# Mutating a minibinder against GCN5

The surface this binder covers on the Mycenaceae N-acetyltransferase GCN5 spans tryptophan-rich helices, strands with accessible backbone groups, and a stretch bearing lysine and arginine. The binder has 70 residues and meets it with three helices.

Target sequence: MTTIRPYNDKDFEMMFAAFNARVEWLVSKGLEDQWGAEPWGDDIRNKVIKSIPEEDAKGAKRWVAEVDGESVGWLVMTPFRSDYIPVTDQDKPGNEAFLKTLLVKPGFSGRGIGEKLLEVAKQYAREEKAEWLRLDCYRGPAGKDGLVKYYESKGFTKARAFAVPGRKGKEWTGQLLEMAV

Starting binder: GKEERRKELEEELAILQADFAGHMEFFGDAKKDKSNEPAMYQFLSGNHLQQLQILDDMIQEVKRQLAELS

Here is the predicted structure of the unmutated complex.
Amino acid sequence: MTTIRPYNDKDFEMMFAAFNARVEWLVSKGLEDQWGAEPWGDDIRNKVIKSIPEEDAKGAKRWVAEVDGESVGWLVMTPFRSDYIPVTDQDKPGNEAFLKTLLVKPGFSGRGIGEKLLEVAKQYAREEKAEWLRLDCYRGPAGKDGLVKYYESKGFTKARAFAVPGRKGKEWTGQLLEMAV
Amino acid sequence: GKEERRKELEEELAILQADFAGHMEFFGDAKKDKSNEPAMYQFLSGNHLQQLQILDDMIQEVKRQLAELS
């Protein structure tokens, strides 16, 4: 049975271990030459620990999905989008609730945990009287991407494409998505 | 028919695999190169790790359907 509850500090170590399990999973997909096999170390761990109170001071809220006493899913909502996503005059007006993190531990996929966390995100956006629930995803250069269609199937619509500068002149191409709430 | 469906699935698989690889390229570089900006680090700790799982789930589903056609 899956229970959704507020995050607390005792969940951090299970959450960080799940991030590293996800990194190990990525390595198992055959790209270790480009990715590196190392788990996230103390440098990244310390940045994540430091970021939590800073984000909470700015209005971030956090939930955990729990199965049999184990934290297996994490949701972070913020009242503002991540810094790499431009804010423009073309954005529809109104307050946003931004889905900053939705992560499910490897091995717990296919149990509806992600869907339950998304419903919590929607309910939170309504309780905060946001006009928009927003998130972003990768959008391939050809404009044919399964992630945009995946989120459209969850009730989101395209808001605006954007790009983030990468290494050696390459760009990460993203799609801001939104749902009226 | 069966052969037309197979070709559709093979094309879909190639697209999903290319999307996965493109998404991975930027995240892999960020993890290896600690000189990258904090914004690139946010890709590693946000929705983007989950999005790689979503892409892989789609890839595995297409592979399963291809196997059923064999």

All structures and effects here come from a prediction model, so real binding may differ. Each step mutates the best design so far and is compared with it.

## Step 1: p.Met24Ser

Introduced into helix 1, p.Met24Ser is a predicted improvement and is carried forward. Methionine lies against target Leu26 and Trp35, whereas serine hydrogen-bonds to target Gln34 and Trp35. Binder Leu52 also reaches that tryptophan, so the benefit may combine polar bonding with repacking nearby.

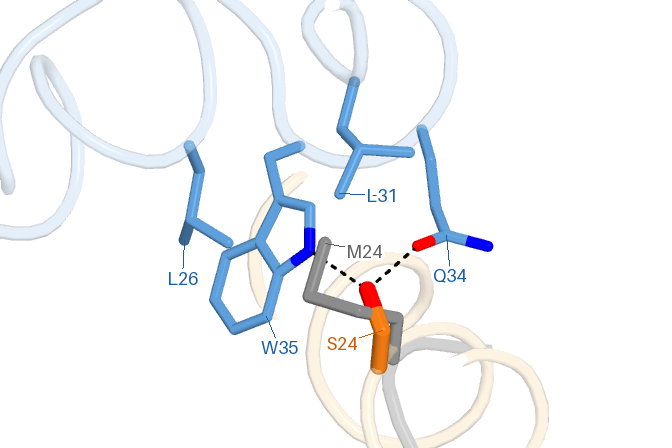
p.Met24Ser near target Gln34 and Trp35, with the old side chain gray, the new one orange and target residues blue. Each close-up shows one of several predicted models, with close polar atoms joined by dashes; only those that persist from model to model count as bonds in the text.

## Step 2: p.Asp19Phe/p.Gln51Ile

Following p.Asp19Phe/p.Gln51Ile, the binder is expected to bind far more weakly. Phenylalanine leaves target Tyr138 for the adjoining loop and Leu147. Isoleucine preserves glutamine's packing in helix 3 but cannot hydrogen-bond to target Tyr151 or the Asp136 backbone. That loss is a plausible cause, though neither mutation is tested alone.

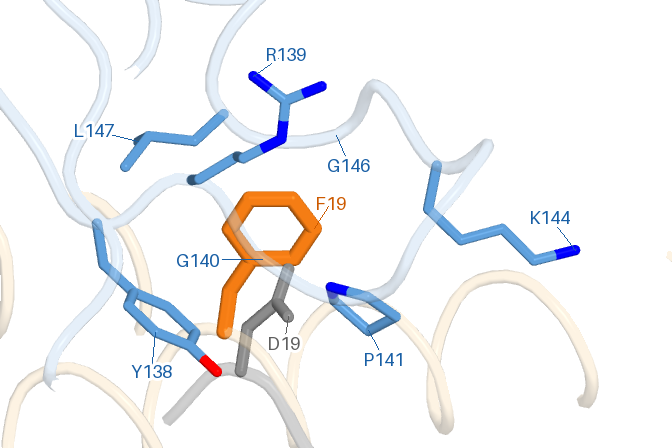
p.Asp19Phe beside target Tyr138, Lys144 and Leu147.

## Step 3: p.Asp33Pro/p.Leu55Phe

The computed effect of p.Asp33Pro/p.Leu55Phe on affinity is detrimental. Binder loop position 33 has no lasting contact before or after, while phenylalanine adds target Tyr138 to the Leu147 contact. Binder Glu25 and Asp29 lose their salt bridges to target Lys170, which may outweigh the added packing.

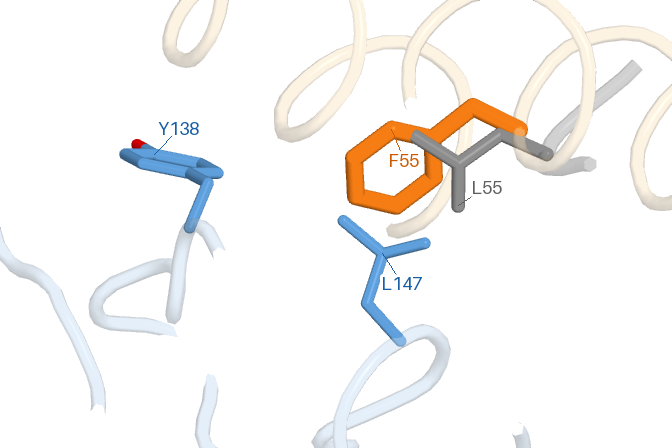
p.Leu55Phe with target Tyr138 and Leu147.

## Step 4: p.Ser35Asp

Carrying p.Ser35Asp, the binder is about level with the best design so far in predicted binding, and serine stays. This loop residue goes from grazing target Arg167 to a salt bridge with target Lys47. Repulsion from nearby target Asp43 may cancel the gain.

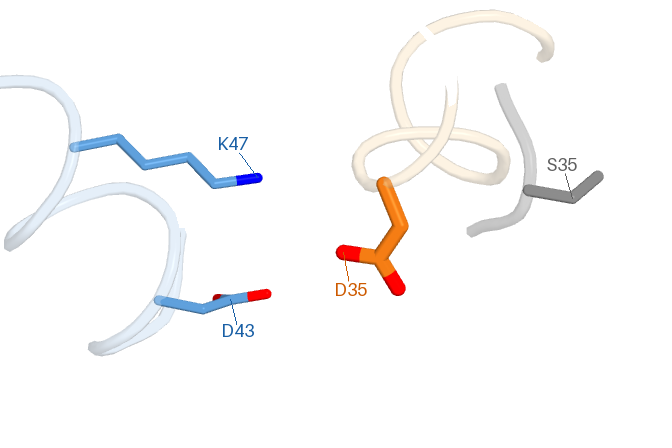
p.Ser35Asp near target Asp43 and Lys47, with the old binder overlaid on the new pose.

## Step 5: p.Phe26Leu/p.Leu55Phe

In this binder, p.Phe26Leu/p.Leu55Phe is a predicted setback. Position 26 keeps target Trp172 but trades Gly166 and Glu171 for Tyr84, and binder Phe55 again reaches target Tyr138. The binder shifts and loses its salt bridges to target Lys170. The resemblance to step 3 casts suspicion on p.Leu55Phe without isolating it.

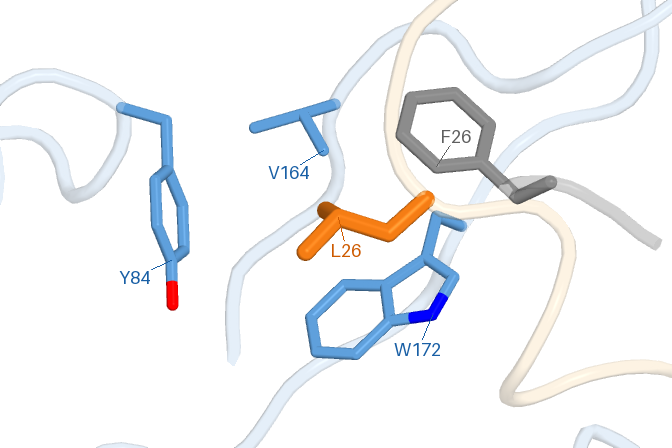
p.Phe26Leu near target Tyr84 and Trp172, with the old binder overlaid on the new pose.

## Step 6: p.Asp29Tyr

After p.Asp29Tyr, modelled binding is weaker. Aspartate pairs with target Lys170, while the uncharged tyrosine rests on target Arg167. Binder Glu25 loses its bridge to the lysine too, suggesting a cost to letting go of that residue.

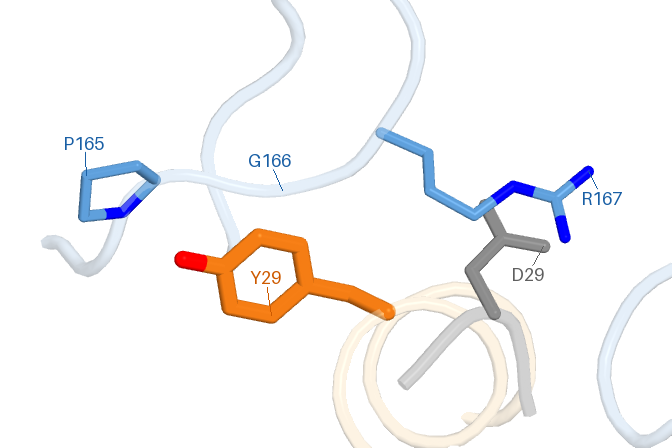
p.Asp29Tyr near target Arg167, with the old binder overlaid on the new pose.

## Step 7: p.Phe20His

Little effect on affinity is expected from p.Phe20His, and it is not kept. Phenylalanine sits against target Trp25 and Leu31, whereas the more polar histidine only brushes target Leu26 and Leu31. The contacts do not explain why this costs so little.

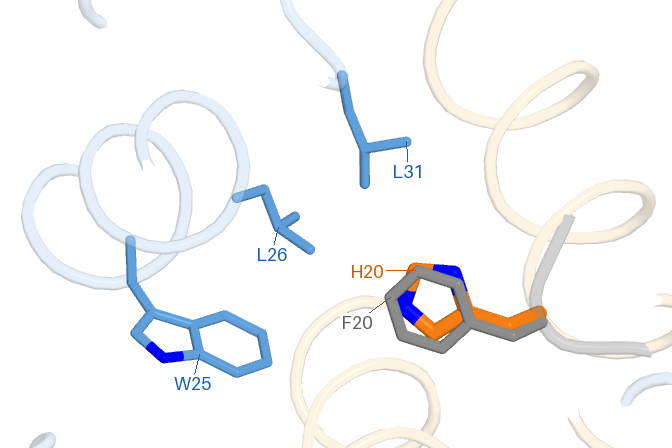
p.Phe20His among target Trp25, Leu26 and Leu31.

## Step 8: p.Ile15Gln/p.Asp29Tyr/p.Lys31Val/p.Gln50Tyr

With p.Ile15Gln/p.Asp29Tyr/p.Lys31Val/p.Gln50Tyr, predicted binding is essentially unchanged, and the set is dropped. Position 15 still touches target Lys144. Valine gives up lysine's hydrogen bonds to the target backbone and merely skims target Trp40. Binder Tyr50 retains packing on target Leu102 and Val104 but loses the bond to the latter's backbone. Binder Tyr29 now contacts target Trp35 and Lys170, perhaps explaining the contrast with step 6.

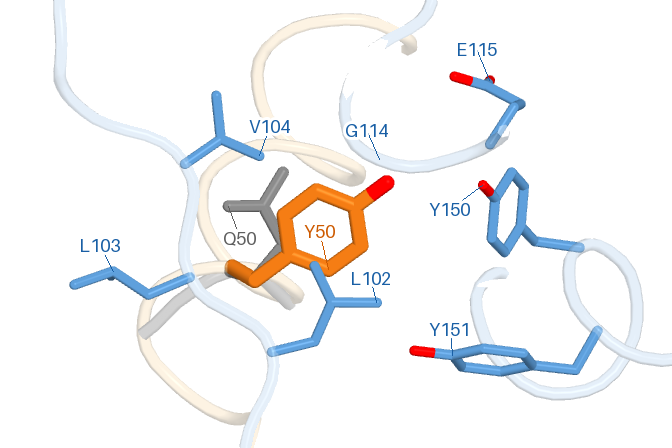
p.Gln50Tyr beside target Leu102, Val104 and Gly114.

## Step 9: p.Asp19Leu/p.Phe43Asp

Introducing p.Asp19Leu/p.Phe43Asp is computed to be neutral, and neither is retained. Leucine keeps target Tyr138 and adds Lys144. Binder position 43, previously without a stable partner, meets target Tyr84 and forms a salt bridge with Lys100. Contacts lost by binder Phe26 and Tyr41 may offset these gains.

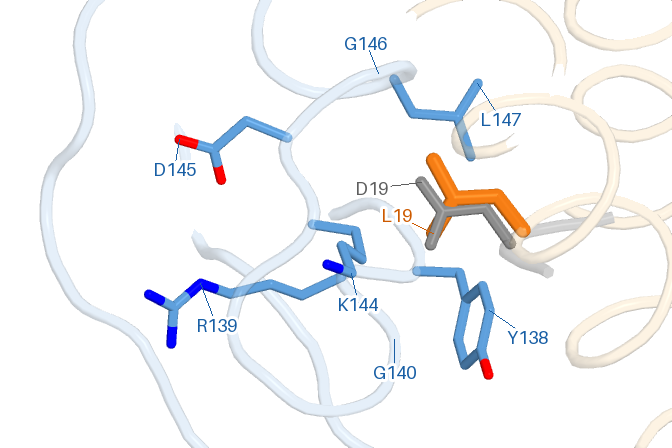
p.Asp19Leu with target Tyr138 and Lys144.

## Step 10: p.Ser24Met/p.Glu25Tyr

Following p.Ser24Met/p.Glu25Tyr, the binder is predicted to bind about as strongly as before, so Ser24 and Glu25 remain. Methionine swaps serine's hydrogen bonds for packing on target Leu26, Leu31 and Trp35. Tyrosine leans on target Lys170 in place of a salt bridge, and binder Asp29 switches to target Arg167. This rearrangement may compensate for undoing step 1.

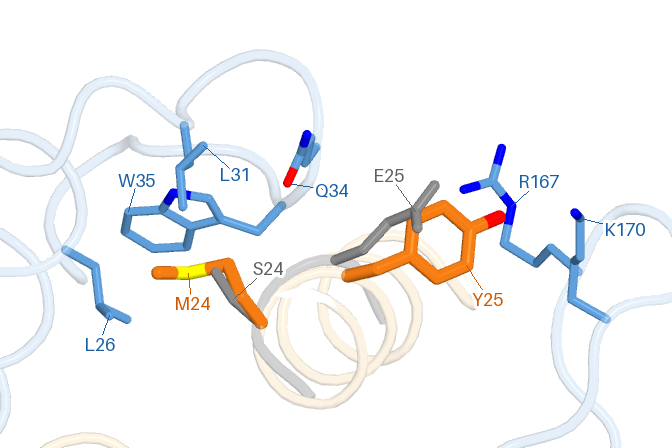
p.Ser24Met/p.Glu25Tyr near target Trp35, Arg167 and Lys170.

## Step 11: p.Lys31Trp

No real affinity change is expected from p.Lys31Trp, and lysine stays. Both side chains lie against target Val23, Trp35 and Trp40, but tryptophan lacks the bonds to the target backbone at Trp35 and Glu38. Its larger nonpolar surface may make up the difference.

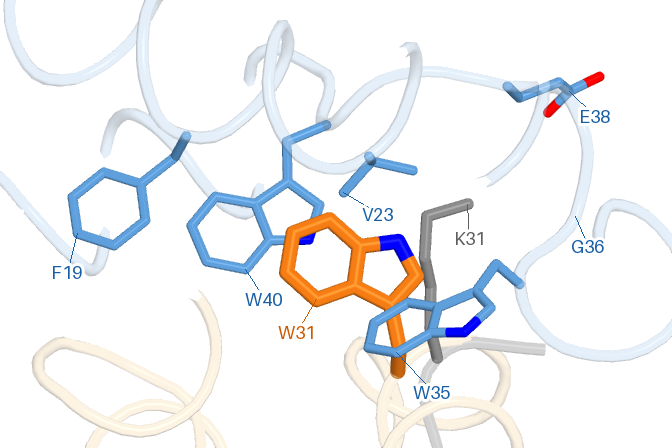
p.Lys31Trp among target Val23, Trp35 and Trp40.

## Step 12: p.Ile15Ala/p.Gln42Val

Carrying p.Ile15Ala/p.Gln42Val, the binder improves on the best design so far in predicted binding, and both mutations are kept. Alanine touches target Lys144 as isoleucine does, while valine in helix 2 gives up glutamine's contact with target Tyr84. The contacts leave this gain unexplained.

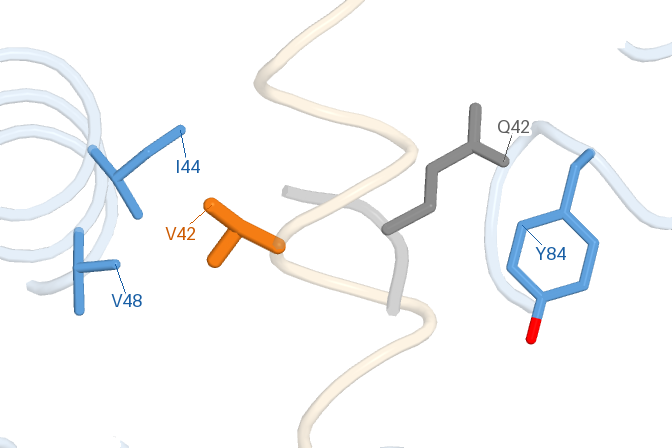
p.Gln42Val with target Ile44, Val48 and Tyr84.

## Step 13: p.His23Arg/p.Asn47Tyr/p.Asp56Ala/p.Met58Tyr

Introduced together, p.His23Arg/p.Asn47Tyr/p.Asp56Ala/p.Met58Tyr is a large predicted setback. Arginine stays on target Tyr138 but loses histidine's hydrogen bond to Trp172. Binder position 47 leaves target Thr101 and Leu102 for Asp136, Tyr138 and Trp172. Alanine removes the salt bridge to target Lys29, and binder position 58 moves from target Gly146 to Tyr150. The binder shifts, possibly to fit the added bulk, but no single mutation can be blamed.

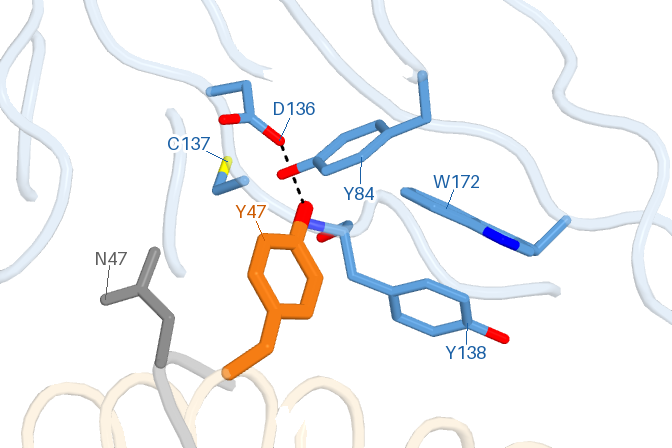
p.Asn47Tyr near target Asp136, Tyr138 and Trp172, with the old binder overlaid on the new pose.

## Step 14: p.Leu16Ser/p.Ala39Glu/p.Phe43Asp/p.His48Ile

After p.Leu16Ser/p.Ala39Glu/p.Phe43Asp/p.His48Ile, computed binding is much weaker. Binder positions 16 and 39 have little or no contact either way. The new aspartate pairs with target Lys100 but approaches the like-charged Glu55, and isoleucine loses histidine's hydrogen bond to target Tyr84. The binder moves, and its Ser24 loses its hydrogen bonds. Since step 9 tolerates the same aspartate, the damage may depend on the combination.

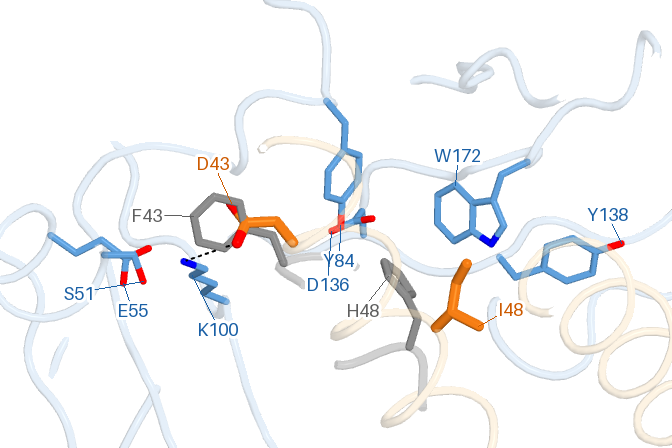
p.Phe43Asp/p.His48Ile near target Glu55, Tyr84, Lys100 and Trp172.

## Step 15: p.Phe27Leu/p.Lys34Gln/p.Val42Ile/p.Phe43Leu

The predicted effect of p.Phe27Leu/p.Lys34Gln/p.Val42Ile/p.Phe43Leu on affinity is beneficial, and the set is carried forward. Position 27 stays on target Trp35, while previously unengaged positions find partners. Binder Gln34 meets target Ile44, binder Ile42 nestles against target Tyr84, Val164 and Trp172, and binder Leu43 reaches target Trp35 and Trp40. Aliphatic side chains on helix 2 seem to fit these aromatic patches, though the credit belongs to the whole set.

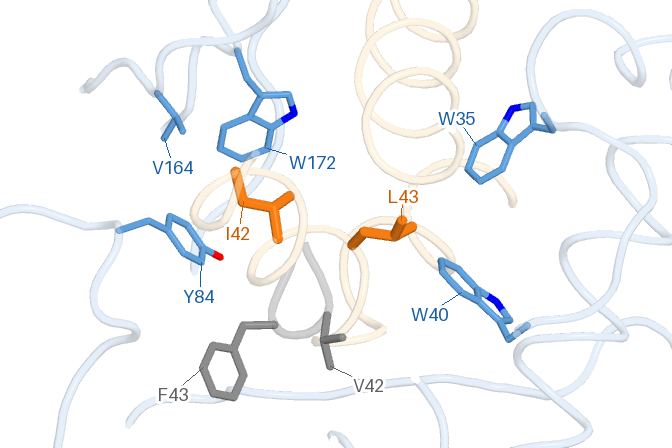
p.Val42Ile/p.Phe43Leu among target Trp35, Trp40, Tyr84 and Trp172, with the old binder overlaid on the new pose.

## Step 16: p.Asn47Gln

With p.Asn47Gln, the binder roughly matches the best design so far in modelled binding, and asparagine stays. The longer amide preserves the contact with target Thr101 and the bond to the Leu102 backbone. Also reaching target Lys100 apparently adds little.

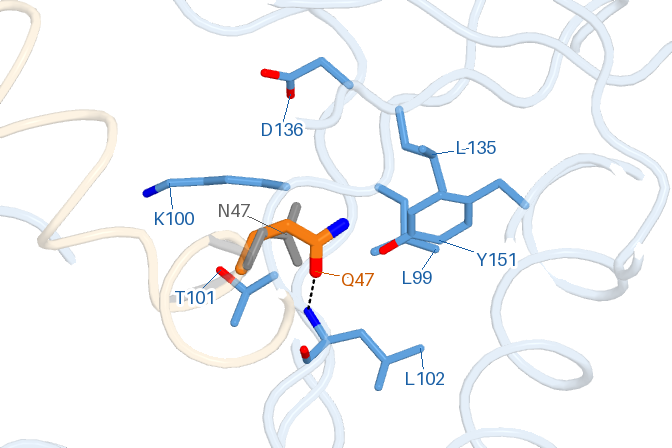
p.Asn47Gln beside target Lys100, Thr101 and Leu102.

## Step 17: p.Asn47Ile/p.His48Gly

In this binder, p.Asn47Ile/p.His48Gly is predicted to be neutral and is not adopted. Isoleucine loses the bond to the target Leu102 backbone and makes only glancing contacts. Glycine gives up histidine's packing and its bonds to target Tyr84 and Asp136. The contacts do not account for this tolerance, but it suggests those bonds are dispensable here.

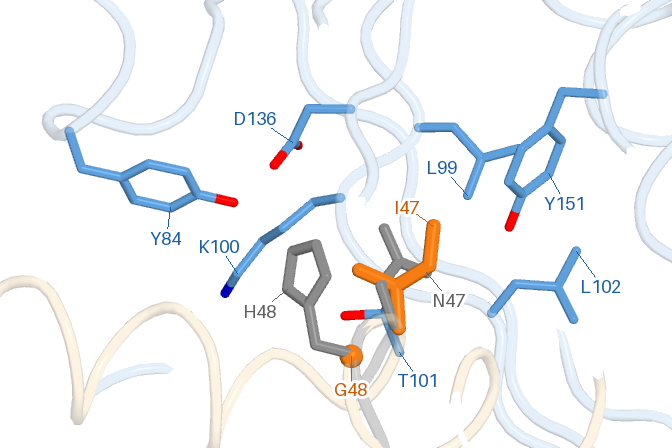
p.Asn47Ile/p.His48Gly near target Tyr84, Leu102 and Asp136.

## The best design overall

The step 15 design ranks highest, with far better predicted binding than the start. It differs from the start by p.Ile15Ala/p.Met24Ser/p.Phe27Leu/p.Lys34Gln/p.Gln42Ile/p.Phe43Leu.

Final binder: GKEERRKELEEELAALQADFAGHSEFLGDAKKDQSNEPAMYILLSGNHLQQLQILDDMIQEVKRQLAELS

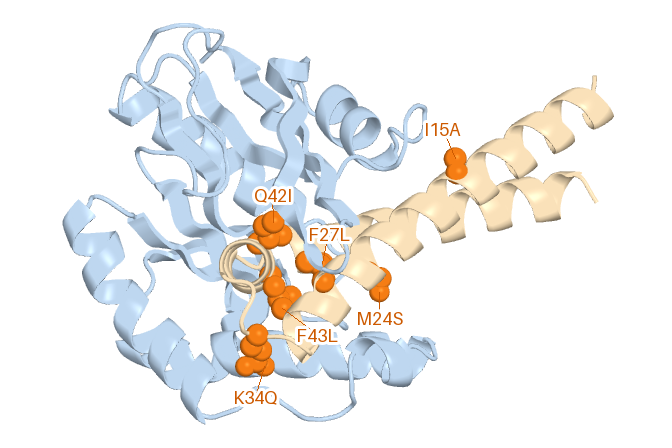
The final complex, with the target pale blue, the binder pale orange and side chains that differ from the start as orange spheres.

## What this target wants from a binder

The predictions favor aliphatic side chains against the target's aromatic patches: binder Leu27 and Leu43 on target Trp35, and binder Ile42 on target Tyr84 and Trp172. They also favor a small hydrogen-bonding residue at binder position 24. The best design retains an aromatic Phe26 on target Trp172, an acidic Glu25 at target Lys170, and the Gln51 amide bonded to target Tyr151 and nearby backbone.

Binder positions 20, 31, 35 and 47 tolerate some substitutions without predicted gain. The predictions argue against losing contact with target Lys170, and against combinations that put isoleucine at binder position 51, phenylalanine at 55 or tyrosine at 47, although none of these is tested alone. Every variant that shifts the binder's pose fares worse, so new contacts look most promising when they preserve the existing fit.